# Reading a zinc-ribbon epitope through an antibody Fv, one mutant at a time

The target here was a zinc-ribbon domain-containing protein, and the binder was an antibody Fv, a heavy chain (H:) paired with a light chain (L:). Both the structures and the binding outcomes below were computed from predicted interfaces; nobody has measured any of them.

Target sequence: MFIIWGTRPLTKNFGTTSQALTCRHCNNTSYFNIVSHKIWFTLYFIPIFPIEIERKIECPICEYGYSVKKEQFREILKEEGIGV

Starting design, VH then VL: VH: QVQLQQSGAELVRPGTSVKMSCKAAGYTSSYIRLGWIKQRPGHGLEWIGDILPLLELINYNEKFKVKATLTADTSSVTAYMQLSSLTSEDSAIYYCTRITLKSSDYWGQGTLVTVSA VL: DIVMTQSPSSLAMSVGQKVTLSCKSSQSLFLSKYNKDVLAWYQQKPGQSPKMLVYFASNRDSGVPDRFIGSGSGTDFTLTISSVQAEDLADYFCQQTLQFPYTFGAGTKLELK

Structure prediction before any mutation:
């Protein structure tokens, strides 16, 4: 019996901030991405469940960003008018 | 409904510092961008800078970068502005405002700073 | 910095007259991401904080009377008060929020004749 397992990264981009923000790392002004980064456990190349979830507001240029808790991320989506 | 509550008027001497506050009341989200505006009689309105505490982002108008220091307390949703080395040119009303894509849609009542010898 | 130029600096009018206020920017205020001009109009009565009347050049803020009409695009903007009321006597100023630092016009003072 041969079992194939692995991991697969999945990034969901929920949109950007409505206003341009100045990144303190690269000093460029841009619309920050509102993203979740998930790592999925796969079995026979099929995603089964997430093993890691990170929620970030990040600069699109240097990818520097701010990890936020699930509750804060939900509030940010609400304030930016972004649906689930 | 958002209300921005600013600290009371200040009468201070030249060369000193003053720190004023702006609290977002009736607002449950800590994701808020707050700006500061100077108004002198006969001189119109000047944007000093703004702060987004949740992301620790601060923007300063270059004209005010040495004069003003912006800080905040995210848990109380309160922004602070400190003005240093006060002169008579710093005598003004200072407004706090919420800034969104719809510009400055809520304003505090203003903090009058009077610098007098 | 984007320079905002308002005219006239002051204006005396009778109740019921039509008023047109001008605001011109030194460069276009068009934001292609939203297909909107990022220009706001504010009213400030003596001893009070400014109040937003119009955002995106032409969108009235909630609770603002229909007599306040924002128009224009690019670099040329107007605020029209179709029939001035006594309570409309105030200072009016425009603001751009396209490019930091955000800048204001010098204002137009509206007075009763």
């Amino acid at each position: 019996m041969f079992i194939i397992w692995g991991t697969r990264p999945l990034t969901k981009n929920f949109g950007t901030t409505s206003q341009a923000l100045t990144c303190r790392h690269c000093n460029n002004t841009s619309y920050f991405n509102i993203v979740s980064h998930k790592i999925w456990f796969t079995l026979y190349f099929i995603p089964i469940f997430p093993i890691e979830i990170e929620r970030k507001i990040e600069c699109p240029i240097c990818e520097y960003g701010y990890s936020v808790k699930k509750e804060q991320f939900r509030e940010i989506l609400k304030e930016e008018g972004i649906g689930v | 409904q958002v209300q921005l509550q600013q600290s009371g008027a200040e009468l201070v001497r030249p060369g000193t510092s003053v720190k004023m506050s702006c609290k977002a009341a009736g607002y449950t989200s800590s994701y808020i961008r707050l700006g500061w505006i100077k108004q002198r009689p006969g001189h119109g309105l000047e944007w000093i800078g703004d702060i987004l505490p949740l992301l620790e982002l601060i923007n300063y108008n270059e004209k005010f970068k040495v004069k003003a220091t912006l800080t905040a307390d995210t848990s109380s949703v309160t922004a602070y502005m400190q003005l240093s080395s006060l002169t008579s040119e710093d005598s003004a009303i200072y407004y706090c405002t919420r800034i969104t894509l719809k510009s400055s849609d809520y304003w505090g009542q203003g903090t009058l700073v009077t610098v007098s010898a | 910095d984007i320079v905002m130029t308002q005219s006239p600096s002051s204006l005396a009018m009778s109740v019921g007259q039509k008023v047109t206020l001008s605001c011109k920017s030194s460069q276009s205020l068009f934001l292609s991401k939203y297909n909107k001009d990022v220009l706001a109009w504010y009213q400030q009565k003596p001893g009070q904080s400014p109040k937003m009347l119009v955002y995106f050049a032409s969108n009235r803020d909630s609770g603002v009377p229909d007599r306040f009409i924002g128009s224009g695009s690019g670099t040329d903007f107007t605020l029209t008060i179709s029939s001035v009321q006594a309570e409309d006597l105030a200072d009016y100023f425009c603001q751009q929020t396209l490019q930091f630092p955000y800048t204001f016009g010098a204002g137009t003072k509206l007075e009763l004749k």

Numbering ran sequentially along each chain, not by an antibody scheme.

The starting design sat across two kinds of surface. Its CDR-H1 loop faced a target helix rich in acid: H:Tyr27 hydrogen-bonded to target Glu79, and H:Tyr31 packed against Ile76, Glu79 and Glu80 while also hydrogen-bonding to Glu80. CDR-H2 supplied the grease, with H:Leu52, H:Leu54, H:Leu55 and H:Leu57 spread over target Leu21, Ile57, Tyr66, Gln72 and Ile76, and H:Glu56 formed a salt bridge with target Arg24. The light chain held a target loop through L:Lys33, which reached Thr16 and Tyr31, and L:Tyr34, which sat on Ser18.

Each mutant below was built on the current lead, meaning the best design up to that point.

## 1. H:Tyr31Met

This mutation replaced the CDR-H1 tyrosine that lay against target Ile76, Glu79 and Glu80 and hydrogen-bonded to Glu80. H:Tyr31Met, compared with the current lead, was predicted to reduce affinity for the target by a large margin, so the starting design stayed in place. The model gave no reliable placement for the methionine, so its new contacts can't be read. A likely reason is that methionine is greasy enough for Ile76 but has neither the aromatic ring nor the hydroxyl that tyrosine offered the glutamates.

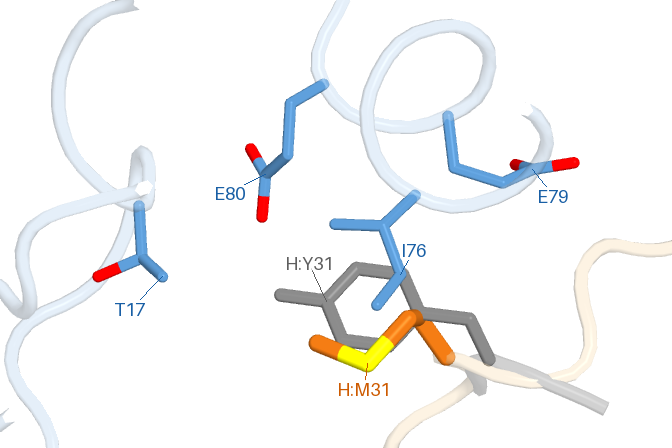
H:Tyr31Met laid onto the earlier design's pose, with the old side chain in gray, the new one in orange and target residues Thr17, Ile76, Glu79 and Glu80 in blue. Throughout, dashed lines are the polar contacts of just the one model drawn; the text follows the consensus of the predictions, so the two can differ.

## 2. H:Tyr31Phe

The same tyrosine was changed again, this time keeping the ring and removing only the hydroxyl, the group behind the side chain's hydrogen bond to target Glu80. I'd flag H:Tyr31Phe as probably much looser than the current lead, going by the prediction, and it was not carried forward. Again the new side chain had no trustworthy position. Since the two residues differ only by that hydroxyl, the inference is that a ring alone was not enough beside these acidic residues.

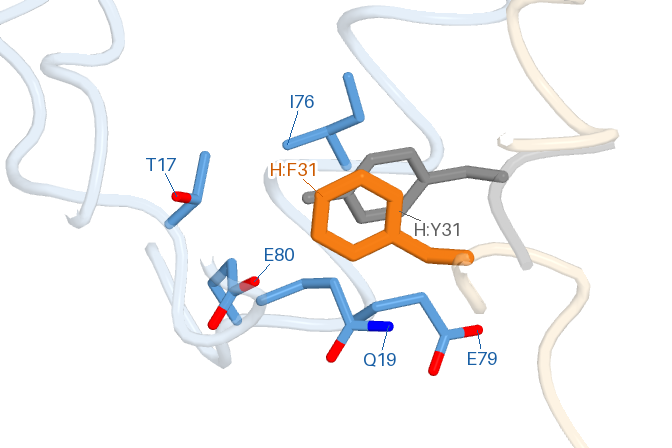
H:Tyr31Phe beside target residues Thr17, Gln19, Ile76, Glu79 and Glu80.

## 3. H:Tyr27Arg, H:Leu57Ser and L:Lys33Asp

Three mutations came together. H:Tyr27 had hydrogen-bonded to target Glu79, H:Leu57 in CDR-H2 had packed on Leu21 and Tyr66, and L:Lys33 in CDR-L1 had hydrogen-bonded to Thr16 and lain against Tyr31. Once all three were introduced, the binder was predicted to become a weaker one, and the starting design remained the current lead.

H:Arg27 and L:Asp33 made no lasting contact with the target. H:Ser57 still touched Leu21 and hydrogen-bonded to the backbone of Thr22, but lost Tyr66. Nearby, H:Glu56 packed on Arg24 and Tyr66, and H:Asn59 hydrogen-bonded to Thr22. Losing greasy surface at 57 and the lysine's contacts at 33 may both have hurt, but the trial cannot separate them.

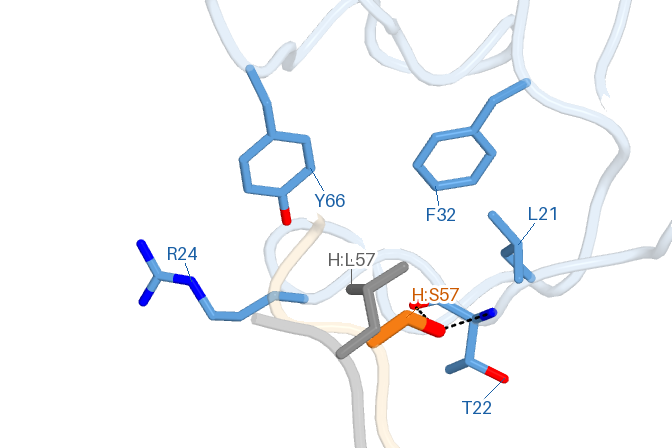
H:Leu57Ser among target residues Leu21, Thr22, Arg24, Phe32 and Tyr66.

## 4. H:Thr100Arg

H:Thr100, in CDR-H3, touched the target only through a hydrogen bond from its own backbone to Gln19. The predicted effect of H:Thr100Arg on affinity was beneficial, so this mutant became the current lead.

The arginine formed a salt bridge with target Glu79. Around it, H:Arg33 packed on Gln19, the backbone of H:Leu55 hydrogen-bonded to Arg24, and the side chain of H:Asn59 hydrogen-bonded to the backbone of Ala20; H:Leu52 lost its packing on Leu21. The plain inference is charge: a positive side chain suited a neighborhood with several glutamates.

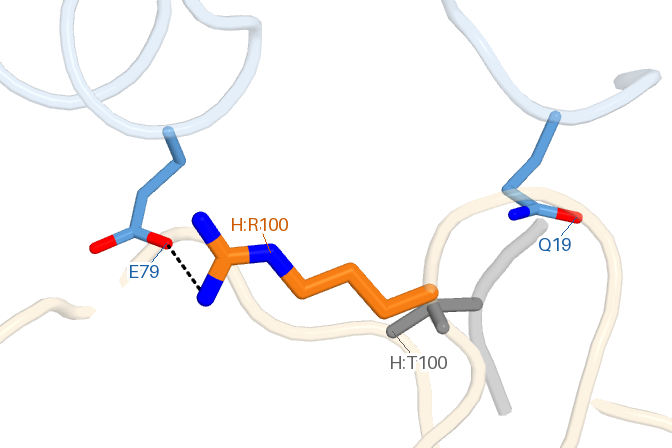
H:Thr100Arg with target residues Gln19 and Glu79.

## 5. H:Pro53Val, L:Tyr34Phe and L:Phe100Leu

On top of H:Arg100, three more mutations arrived as a set. H:Pro53, in CDR-H2, had no steady contact with the target. L:Tyr34 packed on Ser18 and hydrogen-bonded to its backbone, and L:Phe100, in CDR-L3, packed on Thr29. In this model, the set appeared to leave the binder better at binding the target, and all three mutations joined H:Thr100Arg in the current lead.

L:Phe34 kept the packing on Ser18 without the hydrogen bond, L:Leu100 still packed on Thr29, and H:Val53 remained out of contact. Elsewhere, H:Leu52 regained Leu21 and H:Lys102 packed on Tyr31, while H:Ser29 lost its packing on Glu79 and H:Ser30 its hydrogen bonds to Glu75. The regained packing may have helped, but no single mutation can claim the gain.

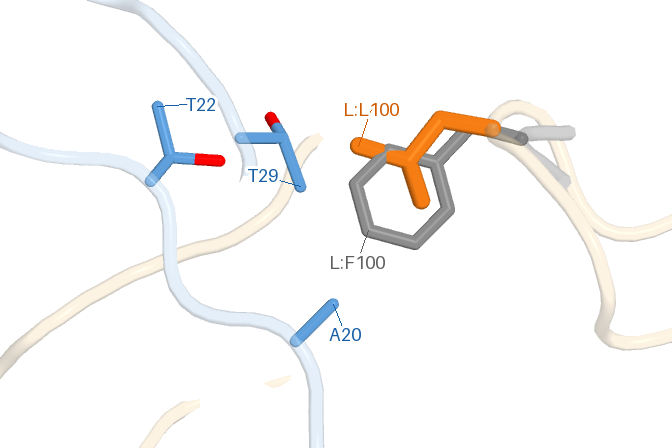
L:Phe100Leu near target residues Ala20, Thr22 and Thr29.

## 6. H:Tyr27Phe, H:Arg100Gly and L:Phe34Trp

This mutant took the hydroxyl from H:Tyr27, which was bonded to target Glu79, and the side chain from H:Arg100, which in the new lead only grazed Gln19 and Glu79. It also enlarged L:Phe34, which packed on Ser18. The combination, compared with the current lead, was predicted to reduce affinity for the target, and the lead was kept.

H:Phe27 found no steady partner, H:Gly100 brushed only Gln19, and L:Trp34 still packed on Ser18. H:Arg33 gained a hydrogen bond to Gln19, but H:Asn59 lost the Ala20 backbone and H:Lys102 lost Tyr31 altogether. Those lost contacts fit the decline, though the blame can't be divided among the three.

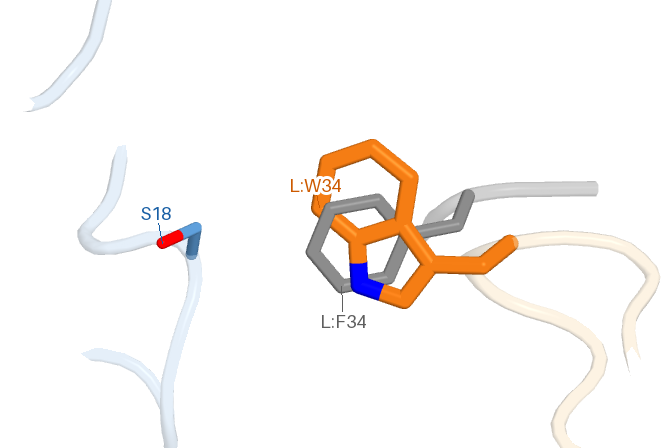
L:Phe34Trp against target residue Ser18.

## 7. H:Tyr31Gln

Back at H:Tyr31, still packed on target Ile76, Glu79 and Glu80 and bonded to Glu80, the mutation now brought in a polar side chain with no ring. The prediction flagged H:Tyr31Gln as probably far looser than the current lead, which therefore did not change.

H:Gln31 kept only Ile76. H:Leu52 also came off Leu21, and H:Lys102 no longer packed on Tyr31. Phenylalanine had kept the ring and glutamine had kept polarity, and neither sufficed, which suggests the site used both halves of tyrosine.

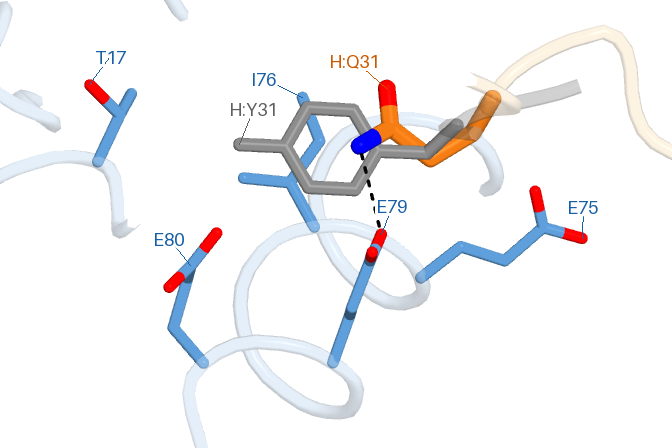
H:Tyr31Gln with target residues Thr17, Glu75, Ile76, Glu79 and Glu80.

## 8. H:Ser29Tyr, H:Leu54Phe and H:Lys102Glu

In the lead, H:Ser29 hydrogen-bonded to target Glu75, H:Leu54 packed on Gln72 and Ile76, and H:Lys102 both packed on and hydrogen-bonded to Tyr31. Once these three mutations were introduced together, the binder was predicted to become a far weaker one, and none was kept.

On paper the contacts looked healthy. H:Tyr29 packed on Glu75 and hydrogen-bonded to Glu79, H:Phe54 traded Ile76 for Val68 while holding Gln72, and H:Glu102 kept Tyr31 and added a hydrogen bond to the backbone of Ala20. The contacts therefore don't explain so large a drop.

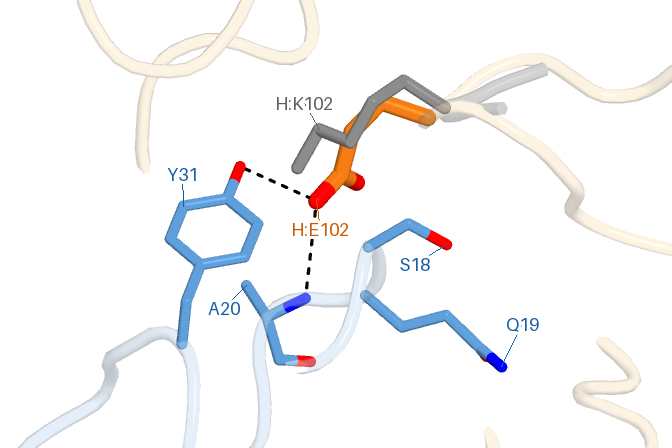
H:Lys102Glu near target residues Ser18, Gln19, Ala20 and Tyr31.

## 9. H:Leu57Trp

H:Leu57 packed on target Leu21, Arg24 and Tyr66, and here it alone was swapped for a much larger aromatic residue. The predicted effect of H:Leu57Trp on affinity was detrimental, and leucine stayed in the current lead.

The tryptophan actually touched more: Leu21, Thr22, Arg24, Phe32, Ile57 and Tyr66, plus a hydrogen bond to the backbone of Thr22. However, H:Leu55 lost its packing on Ile57 and Tyr66, and H:Leu52 lost Leu21. The likely reason is size, with the bulky ring taking over surface that its neighbors had been using.

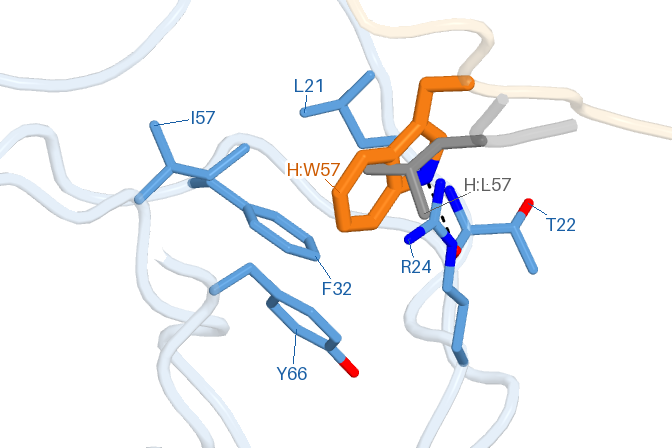
H:Leu57Trp among target residues Leu21, Thr22, Arg24, Phe32, Ile57 and Tyr66.

## 10. H:Leu101Asn

H:Leu101, in CDR-H3, merely grazed target Gln19. In this model, H:Leu101Asn appeared to leave the binder no better or worse at binding the target, and it was not adopted.

H:Asn101 grazed the same residue. On the light chain, L:Phe34 gained packing on Tyr31 while L:Lys33 lost Ser18 and the backbone of Thr17. A side chain with so little contact probably had little to lose by becoming polar.

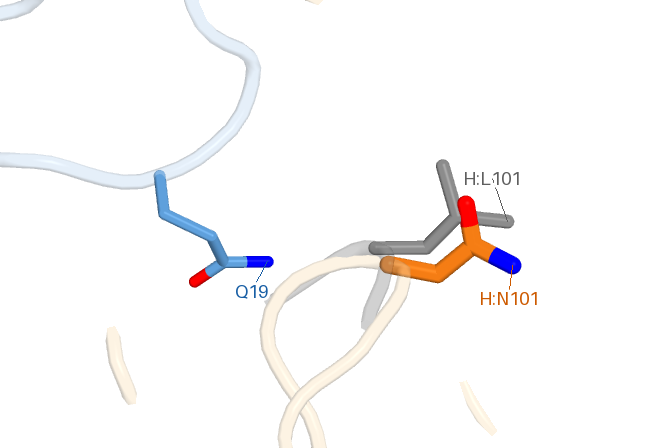
H:Leu101Asn near target residue Gln19.

## 11. L:Leu98Val

L:Leu98, in CDR-L3, had no steady contact with the target. L:Leu98Val, compared with the current lead, was predicted to preserve affinity for the target, and the lead stood.

The valine made no steady contact either. L:Phe34 picked up Tyr31 and L:Lys33 dropped Ser18. A small trim of one greasy residue to another, away from the target, would be expected to matter little.

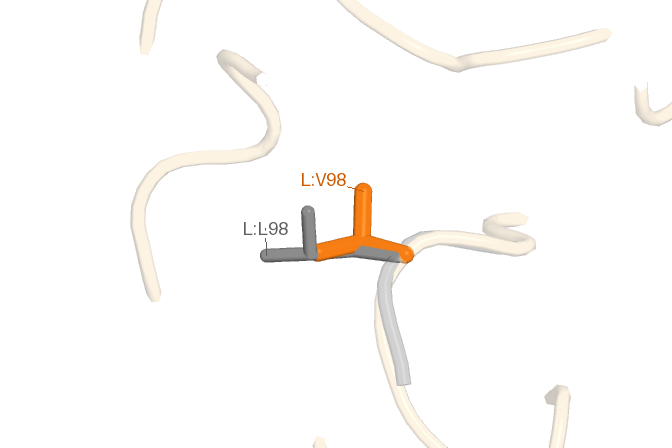
L:Leu98Val, with no target residue close enough to be drawn.

## 12. L:Thr97Val

The neighboring L:Thr97 was likewise out of steady contact. I'd flag L:Thr97Val as probably indistinguishable from the current lead, again by prediction only, and it was not carried forward. No contact changed, which fits a position that did not face the target directly.

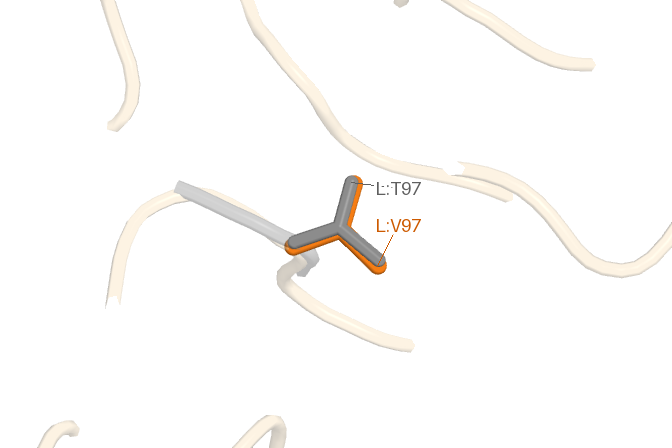
L:Thr97Val, with no target residue close enough to be drawn.

## 13. H:Tyr27His

H:Tyr27 and its hydrogen bond to target Glu79 were now tested alone. Once H:Tyr27His was introduced, the binder was predicted to become neither tighter nor weaker, and tyrosine was retained. H:His27 only skimmed Glu79, so the hydrogen bond was gone. The inference is that this bond contributed little by itself.

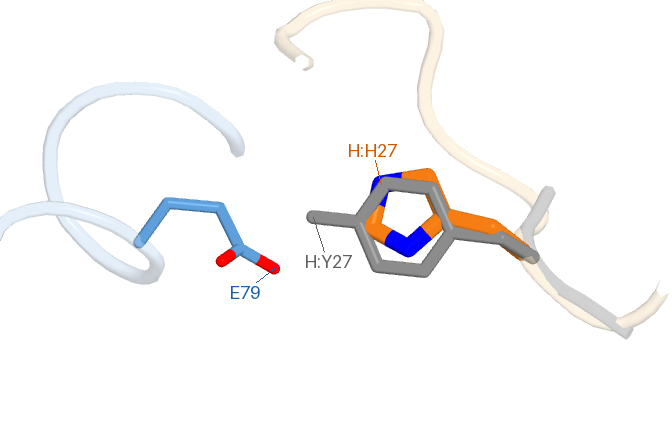
H:Tyr27His beside target residue Glu79.

## 14. H:Tyr31Gln, H:Arg33Thr and H:Lys102Trp

Glutamine returned at H:Tyr31, whose contacts with Ile76, Glu79 and Glu80 were intact in the lead. With it, H:Arg33 gave up its packing on Gln19, and H:Lys102 its packing and hydrogen bond on Tyr31. The predicted effect on affinity was strongly detrimental, and the lead was unchanged.

H:Gln31 again held only Ile76. H:Thr33 packed on and hydrogen-bonded to Gln19, while H:Trp102 left Tyr31 for Ser18 and its backbone. L:Lys33 lost Ser18 and the backbone of Thr17. H:Tyr31Gln had been as poor alone, so it probably accounted for much of the loss; the other two remain unresolved.

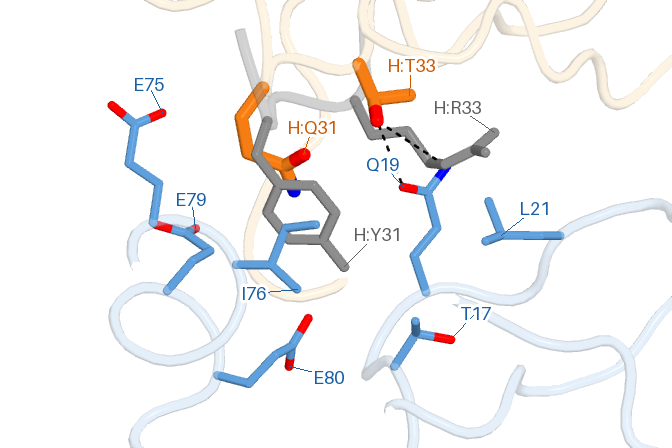
H:Tyr31Gln and H:Arg33Thr with target residues Thr17, Gln19, Leu21, Glu75, Ile76, Glu79 and Glu80.

## 15. H:Tyr27Lys, H:Leu54Lys and L:Leu31Val

H:Tyr27 was bonded to target Glu79, H:Leu54 packed on Gln72 and Ile76, and L:Leu31, in CDR-L1, just grazed Tyr31. In this model, the three mutations together appeared to leave the binder far worse at binding the target, and the lead survived.

None of the new side chains could be placed reliably. One plausible contributor was H:Lys54, which put a charge where a greasy residue had packed on Ile76, but the set was never split.

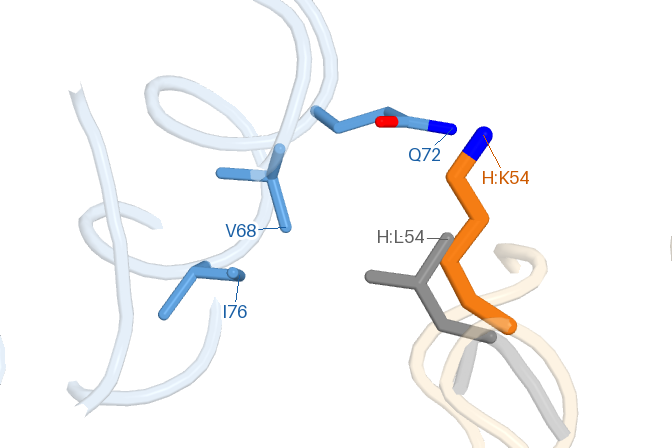
H:Leu54Lys laid onto the earlier design's pose, with target residues Val68, Gln72 and Ile76.

## The overall best design

The best design was the one reached in the fifth trial, carrying H:Thr100Arg, H:Pro53Val, L:Tyr34Phe and L:Phe100Leu. It was predicted to bind far better than the starting design.

Final design, VH then VL: VH: QVQLQQSGAELVRPGTSVKMSCKAAGYTSSYIRLGWIKQRPGHGLEWIGDILVLLELINYNEKFKVKATLTADTSSVTAYMQLSSLTSEDSAIYYCTRIRLKSSDYWGQGTLVTVSA VL: DIVMTQSPSSLAMSVGQKVTLSCKSSQSLFLSKFNKDVLAWYQQKPGQSPKMLVYFASNRDSGVPDRFIGSGSGTDFTLTISSVQAEDLADYFCQQTLQLPYTFGAGTKLELK

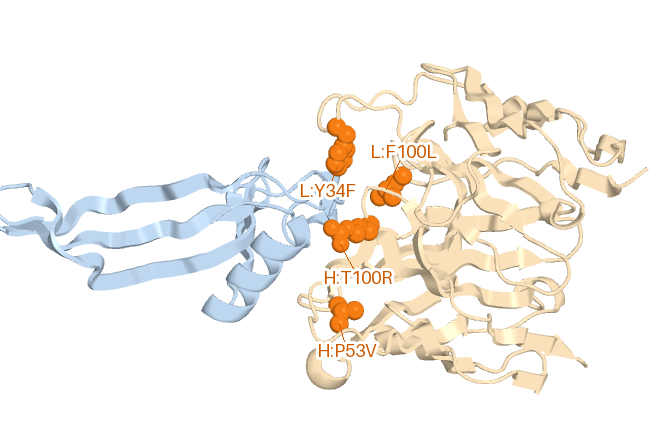
The whole final complex, with the target in pale blue, the binder in pale orange and the side chains that differ from the start as orange spheres.

## What this target wants from a binder

The predictions most clearly favored tyrosine at H:31, against target Ile76, Glu79 and Glu80. Methionine, phenylalanine and glutamine each failed badly there alone, so the advice is to keep both ring and hydroxyl.

CDR-H2 called for medium-sized greasy side chains over Leu21, Ile57, Tyr66 and Ile76. At H:57, leucine beat tryptophan outright, and serine appeared only in a losing set. At H:54, phenylalanine and lysine both belonged to sets that fell far, so leucine is the safer choice, though neither was tested alone.

Near the acidic helix, arginine at H:100 helped by itself, but its salt bridge to Glu79 had faded to a graze in the final model, so treat the charge explanation with care. H:27 tolerated histidine; its arginine, phenylalanine and lysine versions came only within losing sets. Lysine at H:102 and L:33 kept useful contacts with the Tyr31 loop, and replacements there fared poorly, though always in company.

L:34 accepted phenylalanine and L:100 accepted leucine within an improved set. H:101, L:97 and L:98 looked neutral to the changes tried, so they offered little leverage on affinity. Above all, the predictions favored protecting the contacts already working over simply adding more: the tryptophan at H:57 touched more of the target and still lost ground.